Designing a nanobody against a bacterial MmcQ-like protein

The target is an MmcQ-like protein from bacteria, and the sequence used here may be one domain of it. The binding site combines a helical stretch rich in charged side chains with neighboring strands and loops that offer both polar and nonpolar surface.

Target sequence: MDIEEFRDYCLSLPLTEETTPFDETTLVYKIGGRMYACADMADFGWVAVKCDPDEALRLRERYPEVGEAWHFDKRHWNGIRTDGDLPEAFIREQIRNSYLLVVHRNVTPRSLRDEILRCIEKQGLSE

The binder is a nanobody, a single antibody domain with the binding loops CDR1, CDR2 and CDR3.

Starting sequence: DVQLQASGGGSVQAGGSLRLSCVASQNISIFTFVGWYRQVPGSQRERVALILYTVIKYAGSVEGRFTISRDNAKNSIYLQMNNLKPEDSAVYYCRASTRRRYWGQGTQVTVSS

Residues are numbered sequentially along each chain, not by an antibody scheme. All structures and changes in binding described here are predictions, not measurements. Each candidate makes a replacement in the parent, the best design so far, and is compared with it.

1. Y53R replaces a CDR2 tyrosine that hydrogen-bonds to target E18 and packs against target E18, T20 and M41. The change is computed to be highly unfavorable, so the parent stays. No reliable binding pose emerges. Arginine might seem a natural partner for E18, but a flexible, charged chain is probably a poor substitute for a ring lying against this surface.

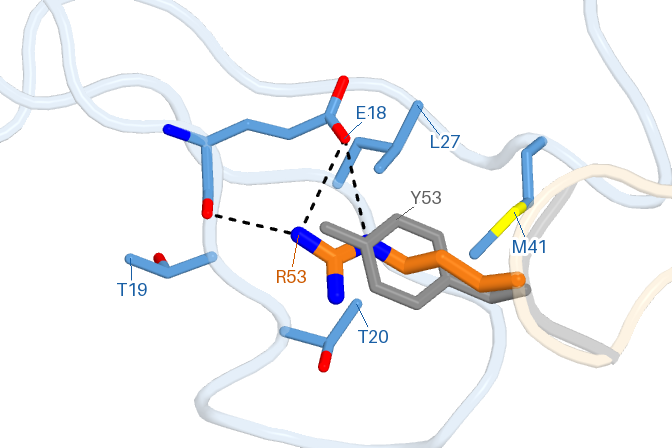
Y53R is shown with target E18, T19, T20, L27 and M41, with the old side chain in gray, the new one in orange and target residues in blue. The close-ups each come from a single predicted structure, whose polar contacts are dashed; the discussion ignores those that don't recur across predictions.

2. T32Q lengthens a CDR1 residue that hydrogen-bonds to target R7 and E18. Predicted binding is essentially unchanged, and the parent is kept. Glutamine only grazes those residues, and binder F33 and R47 lose some packing, while binder T54 gains a hydrogen bond to target E24. Either the changes offset one another or the threonine's bonds are worth little.

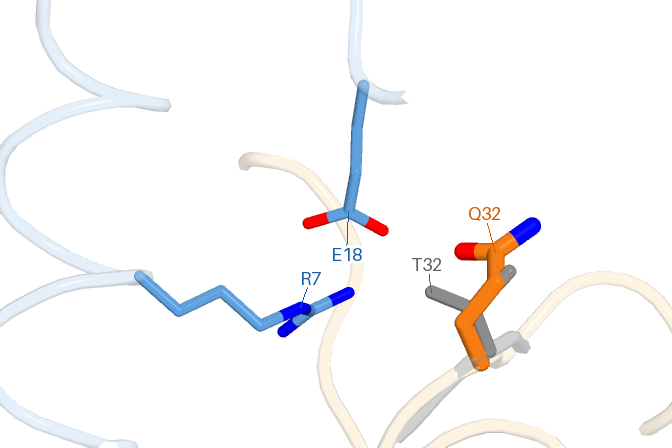
T32Q is shown beside target R7 and E18.

3. Y53F removes the hydroxyl from the binder ring that contacts target E18, T20 and M41. This candidate is expected to be a stronger binder and becomes the parent. The hydrogen bond to E18 is gone, but the ring now packs on target T19 and L27 as well as its earlier partners. A hydroxyl must give up water to enter an interface, and a plain ring probably settles in at lower cost.

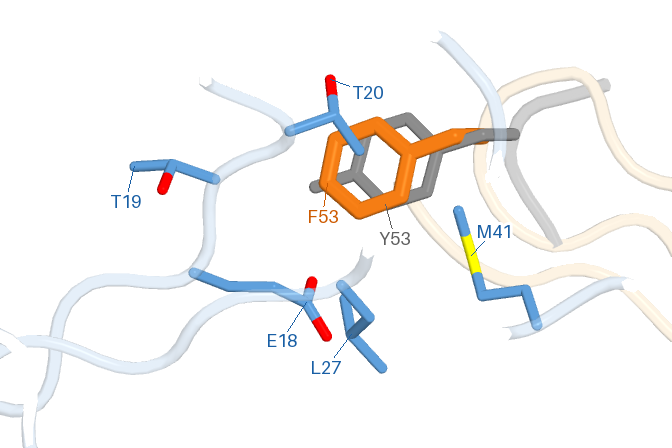
Y53F is shown among target E18, T19, T20, L27 and M41.

4. F53Q puts an amide in place of the binder ring resting on target E18, T19, T20, L27 and M41. A much weaker binder is expected, and F53 stays. The complex cannot be modelled with confidence. As with arginine, a polar chain seems unable to stand in for the ring.

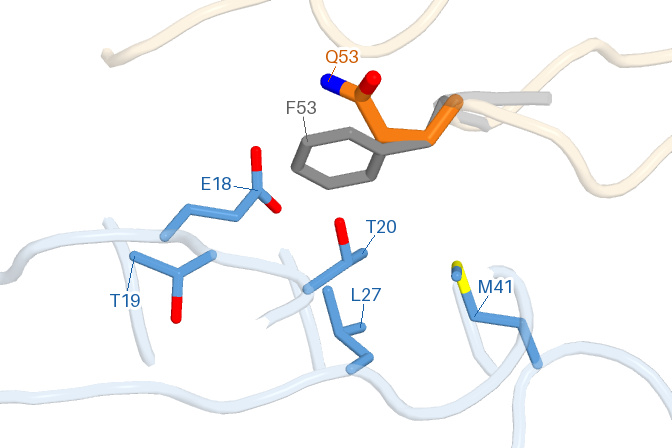
F53Q is overlaid on the parent's pose, with target E18, T19, T20, L27 and M41.

5. F53M exchanges the same ring, in the same target patch, for a flexible nonpolar chain. The replacement is computed to be unfavorable and is dropped. Methionine keeps target E18, T20 and M41 but misses T19 and L27, and new contacts from binder T54 and R99 do not make up the difference. Nonpolar character apparently helps most when it comes with the breadth of a ring.

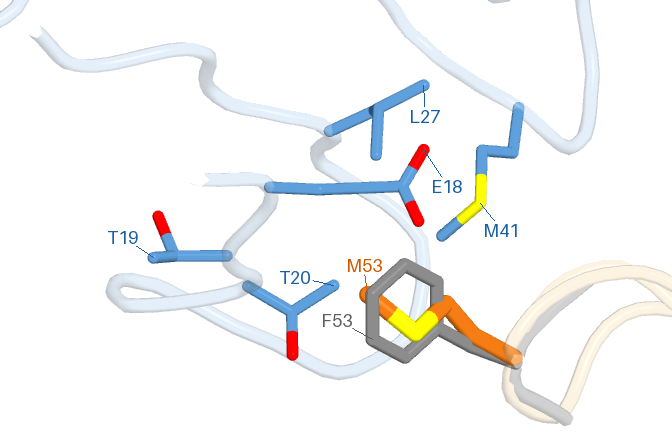
F53M is shown with target E18, T19, T20, L27 and M41.

6. R101S shortens a CDR3 residue that forms a salt bridge with target D8. The result is computed to be favorable, and this candidate is the new parent. Serine makes no lasting contact with the target, while binder R47 gains packing on target E4. The contacts do not fully explain the gain. Possibly the bridge repaid little of the cost of immobilizing an arginine, with binder R95 already pairing with D8.

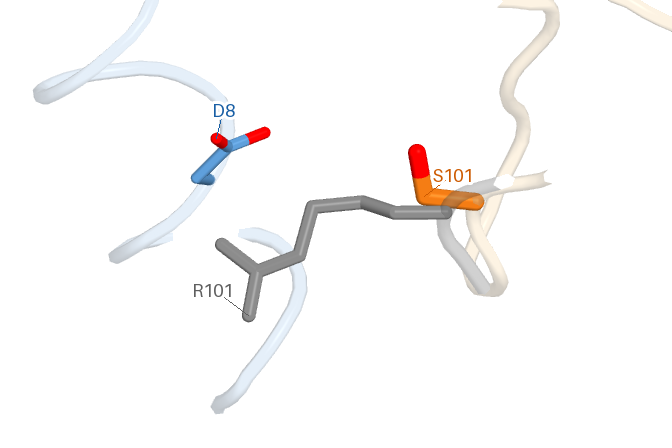
R101S is shown near target D8.

7. R95L removes the charge from a CDR3 residue that bridges to target E4 and D8 while lying close to the like charge of target R7. This candidate is expected to bind far more weakly, so R95 is retained. Leucine finds no stable partner, and the nanobody shifts on the target. With R101 already gone, the positive charge here probably does much to anchor CDR3 to the acidic side chains of the helix.

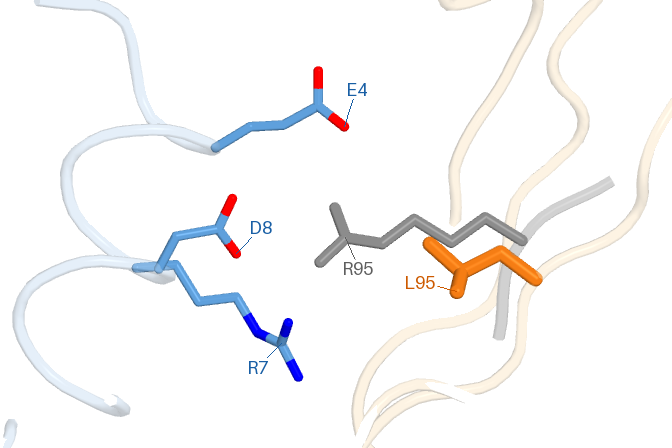
R95L is shown with target E4, R7 and D8.

8. T98I alters a CDR3 residue whose backbone hydrogen-bonds to target R7. Weaker binding is expected, and the parent stands. The backbone bond survives, binder K57 gains packing on target I3, and binder R99 loses packing on target L11. These small shifts give no clear cause, though isoleucine adds nonpolar bulk without finding a partner for it.

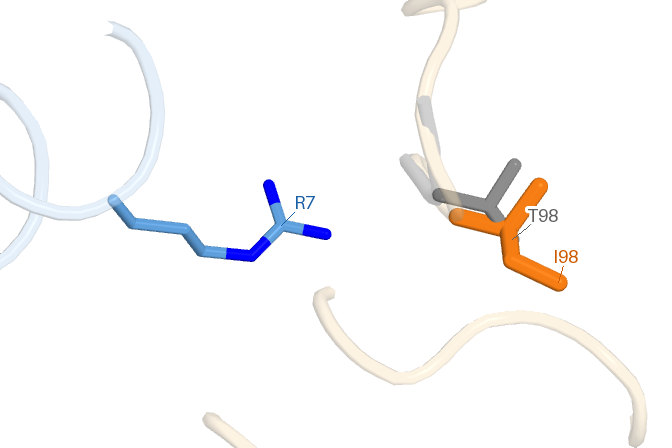
T98I is shown beside target R7.

9. F53N places a short amide where the binder ring covers target E18, T19, T20, L27 and M41. It is computed to be strongly unfavorable and is not carried forward. Asparagine reaches only M41, and nearby binder V55 slips from target T25 to A42. The side chain is likely both too small and too polar for this patch.

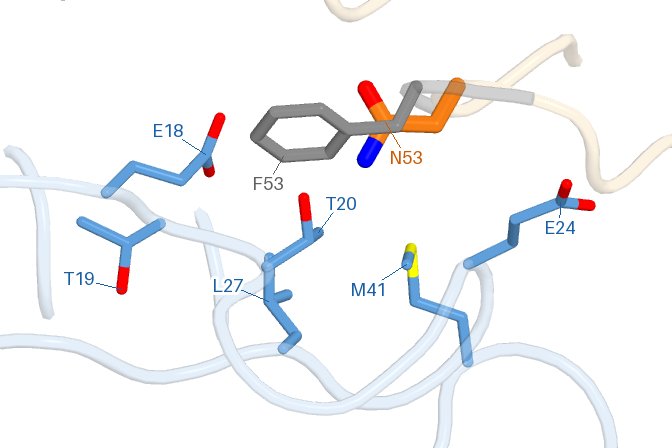
F53N is shown among target E18, T19, T20, E24, L27 and M41.

10. R95K changes the binder arginine that pairs with target E4 and D8 and sits near target R7. A stronger binder is expected, and the candidate takes over as parent. Lysine keeps the salt bridge to E4 and gives up D8, but it no longer brings its charge close to R7. Read alongside R95L, this suggests that the position needs a cation, best placed where it meets E4 with little repulsion.

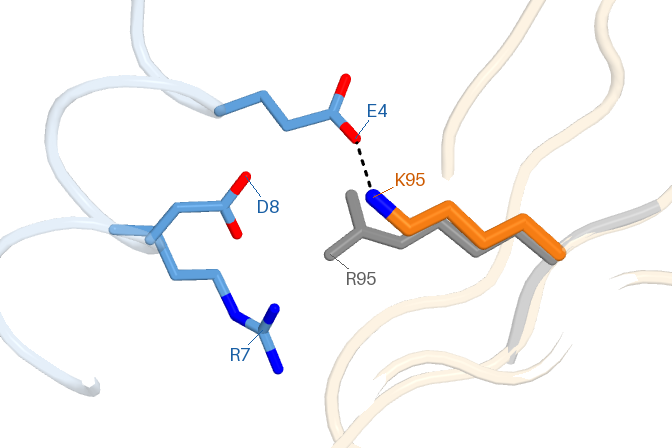
R95K is shown with target E4, R7 and D8.

11. T32H brings a polar ring to the binder position that hydrogen-bonds to target R7 and E18. The replacement is computed to be about neutral, so threonine stays. Histidine bonds to E18 and packs against it. Binder T98 loses its backbone bond to R7, while binder R99 gains packing on target L15 and T16, in what looks like an even trade.

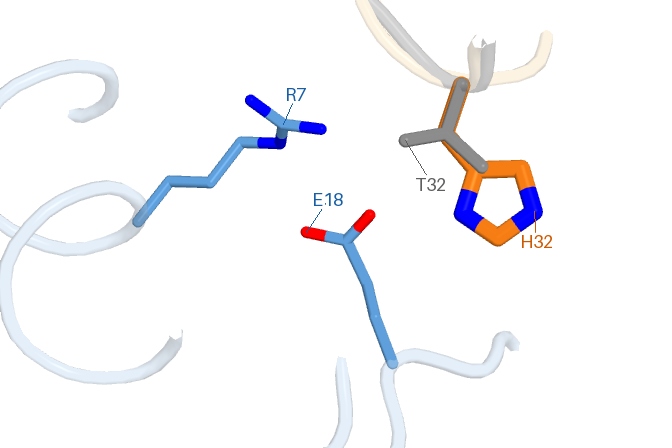
T32H is shown next to target R7 and E18.

12. T32R gives a positive charge to that same binder neighbor of target R7 and E18. Again the predicted binding hardly moves, and the parent is unchanged. Arginine forms a salt bridge with E18 and bonds to its backbone, but hydrogen bonds from binder K57 to target M41 and from binder T98 to R7 disappear. The new bridge may only repay what is disturbed around it.

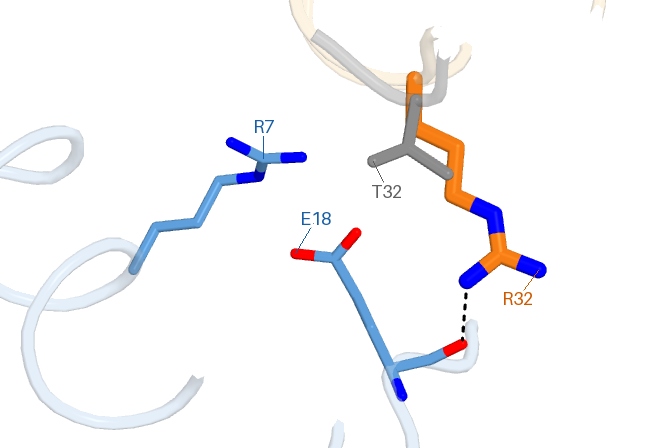
T32R is shown with target R7 and E18.

13. V55L enlarges a CDR2 residue that packs on target T25 and M41. The candidate is expected to be a weaker binder and is set aside. Leucine touches M41 and A42 but leaves T25, and binder K57 loses its bond to the M41 backbone. The compact valine probably fits this spot more closely.

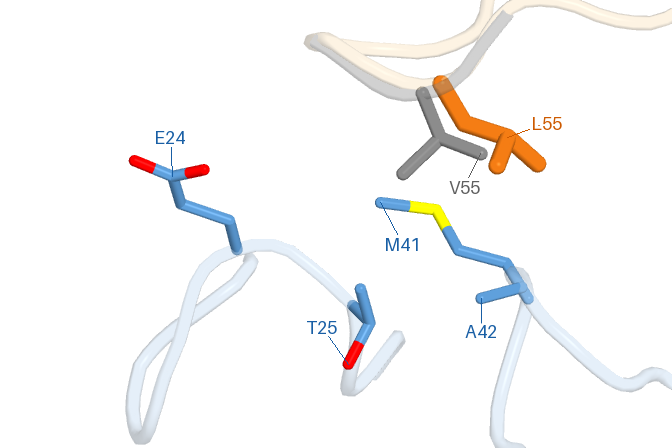
V55L is shown among target E24, T25, M41 and A42.

14. T32P puts proline in CDR1, in place of the threonine bonded to target R7 and E18. The computed effect is severely unfavorable, and T32 remains. The nanobody takes a different pose, with the proline against target I3. Proline restricts the backbone and lacks an amide hydrogen, so it may distort a loop that accepts several polar side chains.

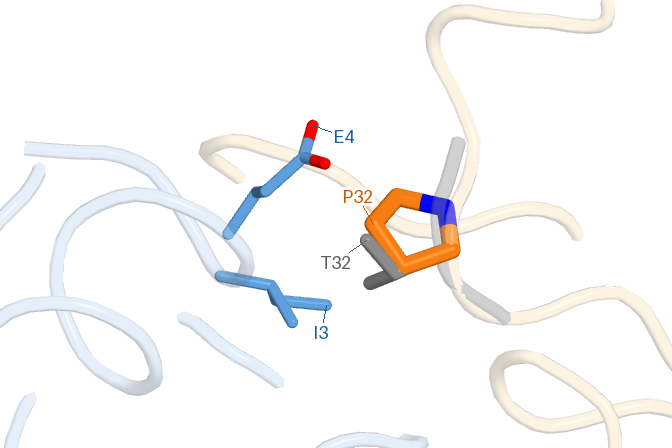
T32P is shown with target I3 and E4, with the parent overlaid on the candidate's pose.

15. T32F offers a nonpolar ring to the threonine's target partners, R7 and E18. This replacement is computed to be unfavorable, leaving the parent in place. Phenylalanine packs on E18 without hydrogen bonding. The surrounding contacts change just as they do with histidine, so the likely difference is that this ring covers a charged group without offering it a polar partner.

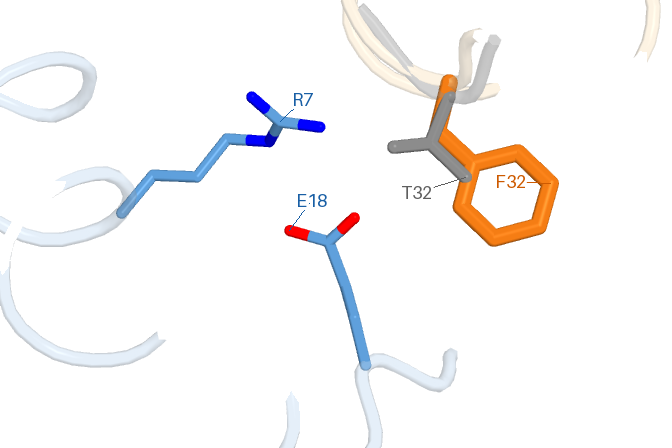
T32F is shown beside target R7 and E18.

16. F33G strips away a CDR1 ring that packs on target E4 and R7. Binding is expected to be much weaker, and F33 is kept. Glycine scarcely reaches R7, and binder T98 loses its backbone bond to that residue. Charged side chains have nonpolar stems, and the ring probably supports these and helps position R7. Glycine may also loosen the loop.

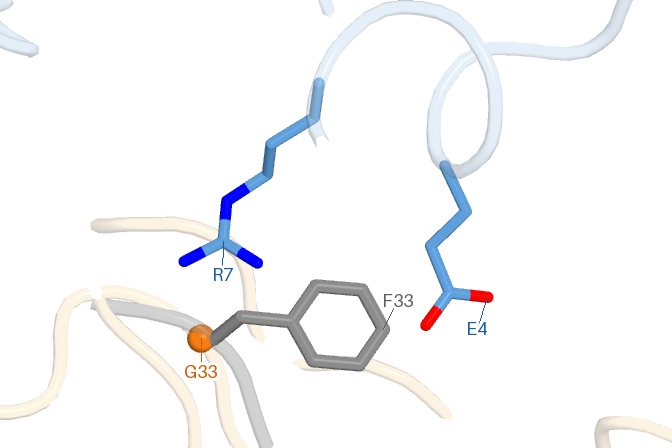
F33G is shown with target E4 and R7.

17. V55E introduces an acid where binder valine rests on target T25 and M41. It is computed to be very unfavorable and is discarded. The prediction settles on no dependable pose. A plausible reason is that glutamate spoils a snug nonpolar contact and brings negative charge near target E24 and D40.

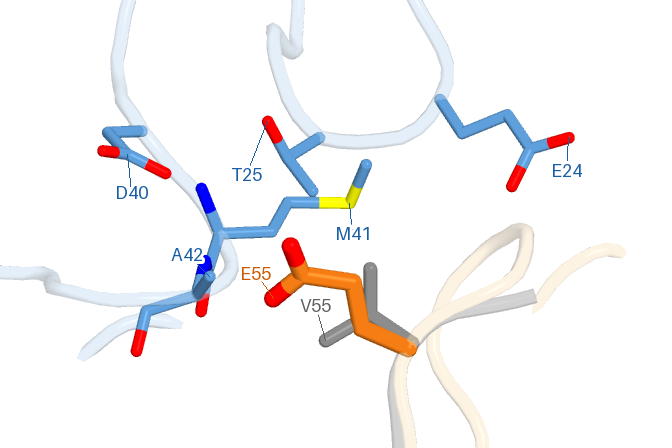
V55E is overlaid on the parent's pose, with target E24, T25, D40, M41 and A42.

18. L50N makes a polar residue of a CDR2 leucine that only brushes target I3. A far weaker binder is expected, so the leucine stays. Asparagine has no persistent target contact, binder R47 loses its salt bridges to target D2 and E4, and binder K57 loses its bond to target M41. The leucine likely matters indirectly, by holding its neighbors in place.

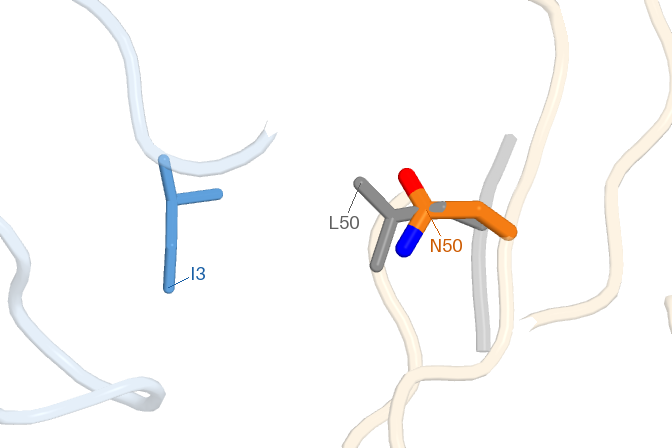
L50N is shown near target I3.

19. S97T adds a methyl group to a CDR3 serine that hydrogen-bonds to target R7 through both backbone and side chain. The change is computed to be unfavorable, and the parent is retained. Threonine preserves those bonds, but neighboring binder T98 loses its own. That loss also occurs in neutral candidates, so it is an incomplete explanation; the methyl may crowd the loop.

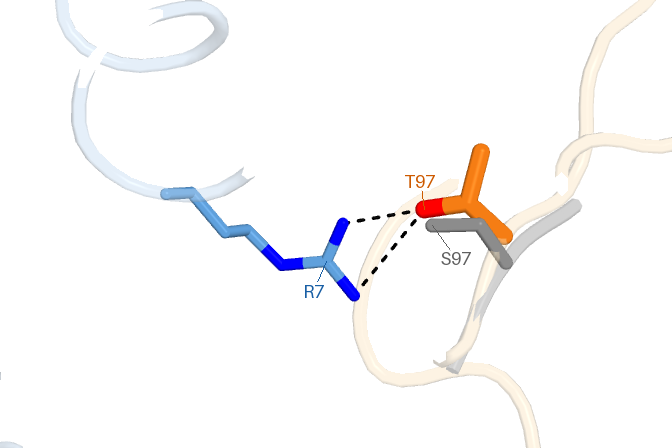
S97T is shown beside target R7.

The best design carries Y53F + R95K + R101S. It is expected to be a much stronger binder than the starting nanobody, and its interface is modelled with confidence.

Final sequence: DVQLQASGGGSVQAGGSLRLSCVASQNISIFTFVGWYRQVPGSQRERVALILFTVIKYAGSVEGRFTISRDNAKNSIYLQMNNLKPEDSAVYYCKASTRRSYWGQGTQVTVSS

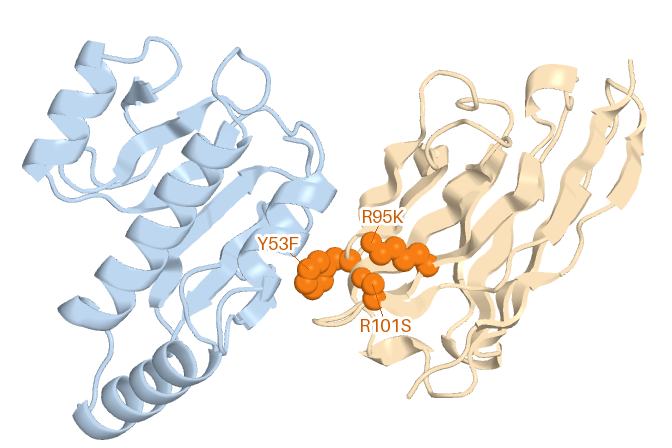
The whole final complex is shown with the target in pale blue, the binder in pale orange and the side chains that differ from the start as orange spheres.

On the target's strands and loops, the predictions favor well-fitted nonpolar side chains. Phenylalanine at binder position 53 covers the patch from target E18 to L27 and M41, and valine at 55 sits against target T25 and M41. Polar or charged replacements fare badly here, and even methionine at 53 or leucine at 55 falls short. Binder L50 is worth keeping despite its slight direct contact.

On the helix, the predictions favor carefully placed charge: lysine at binder position 95 pairs with target E4, alongside framework Y37 and R47, while serine is preferred to arginine at 101. Target R7 is best met by the binder's F33 ring and by small polar residues at 97 and 98, where added bulk is unfavorable. Binder position 32 accepts the polar residues tried without predicted gain, but phenylalanine and especially proline are best avoided. Overall, the predictions reward close fit and limited repulsion more than extra hydrogen bonds or salt bridges.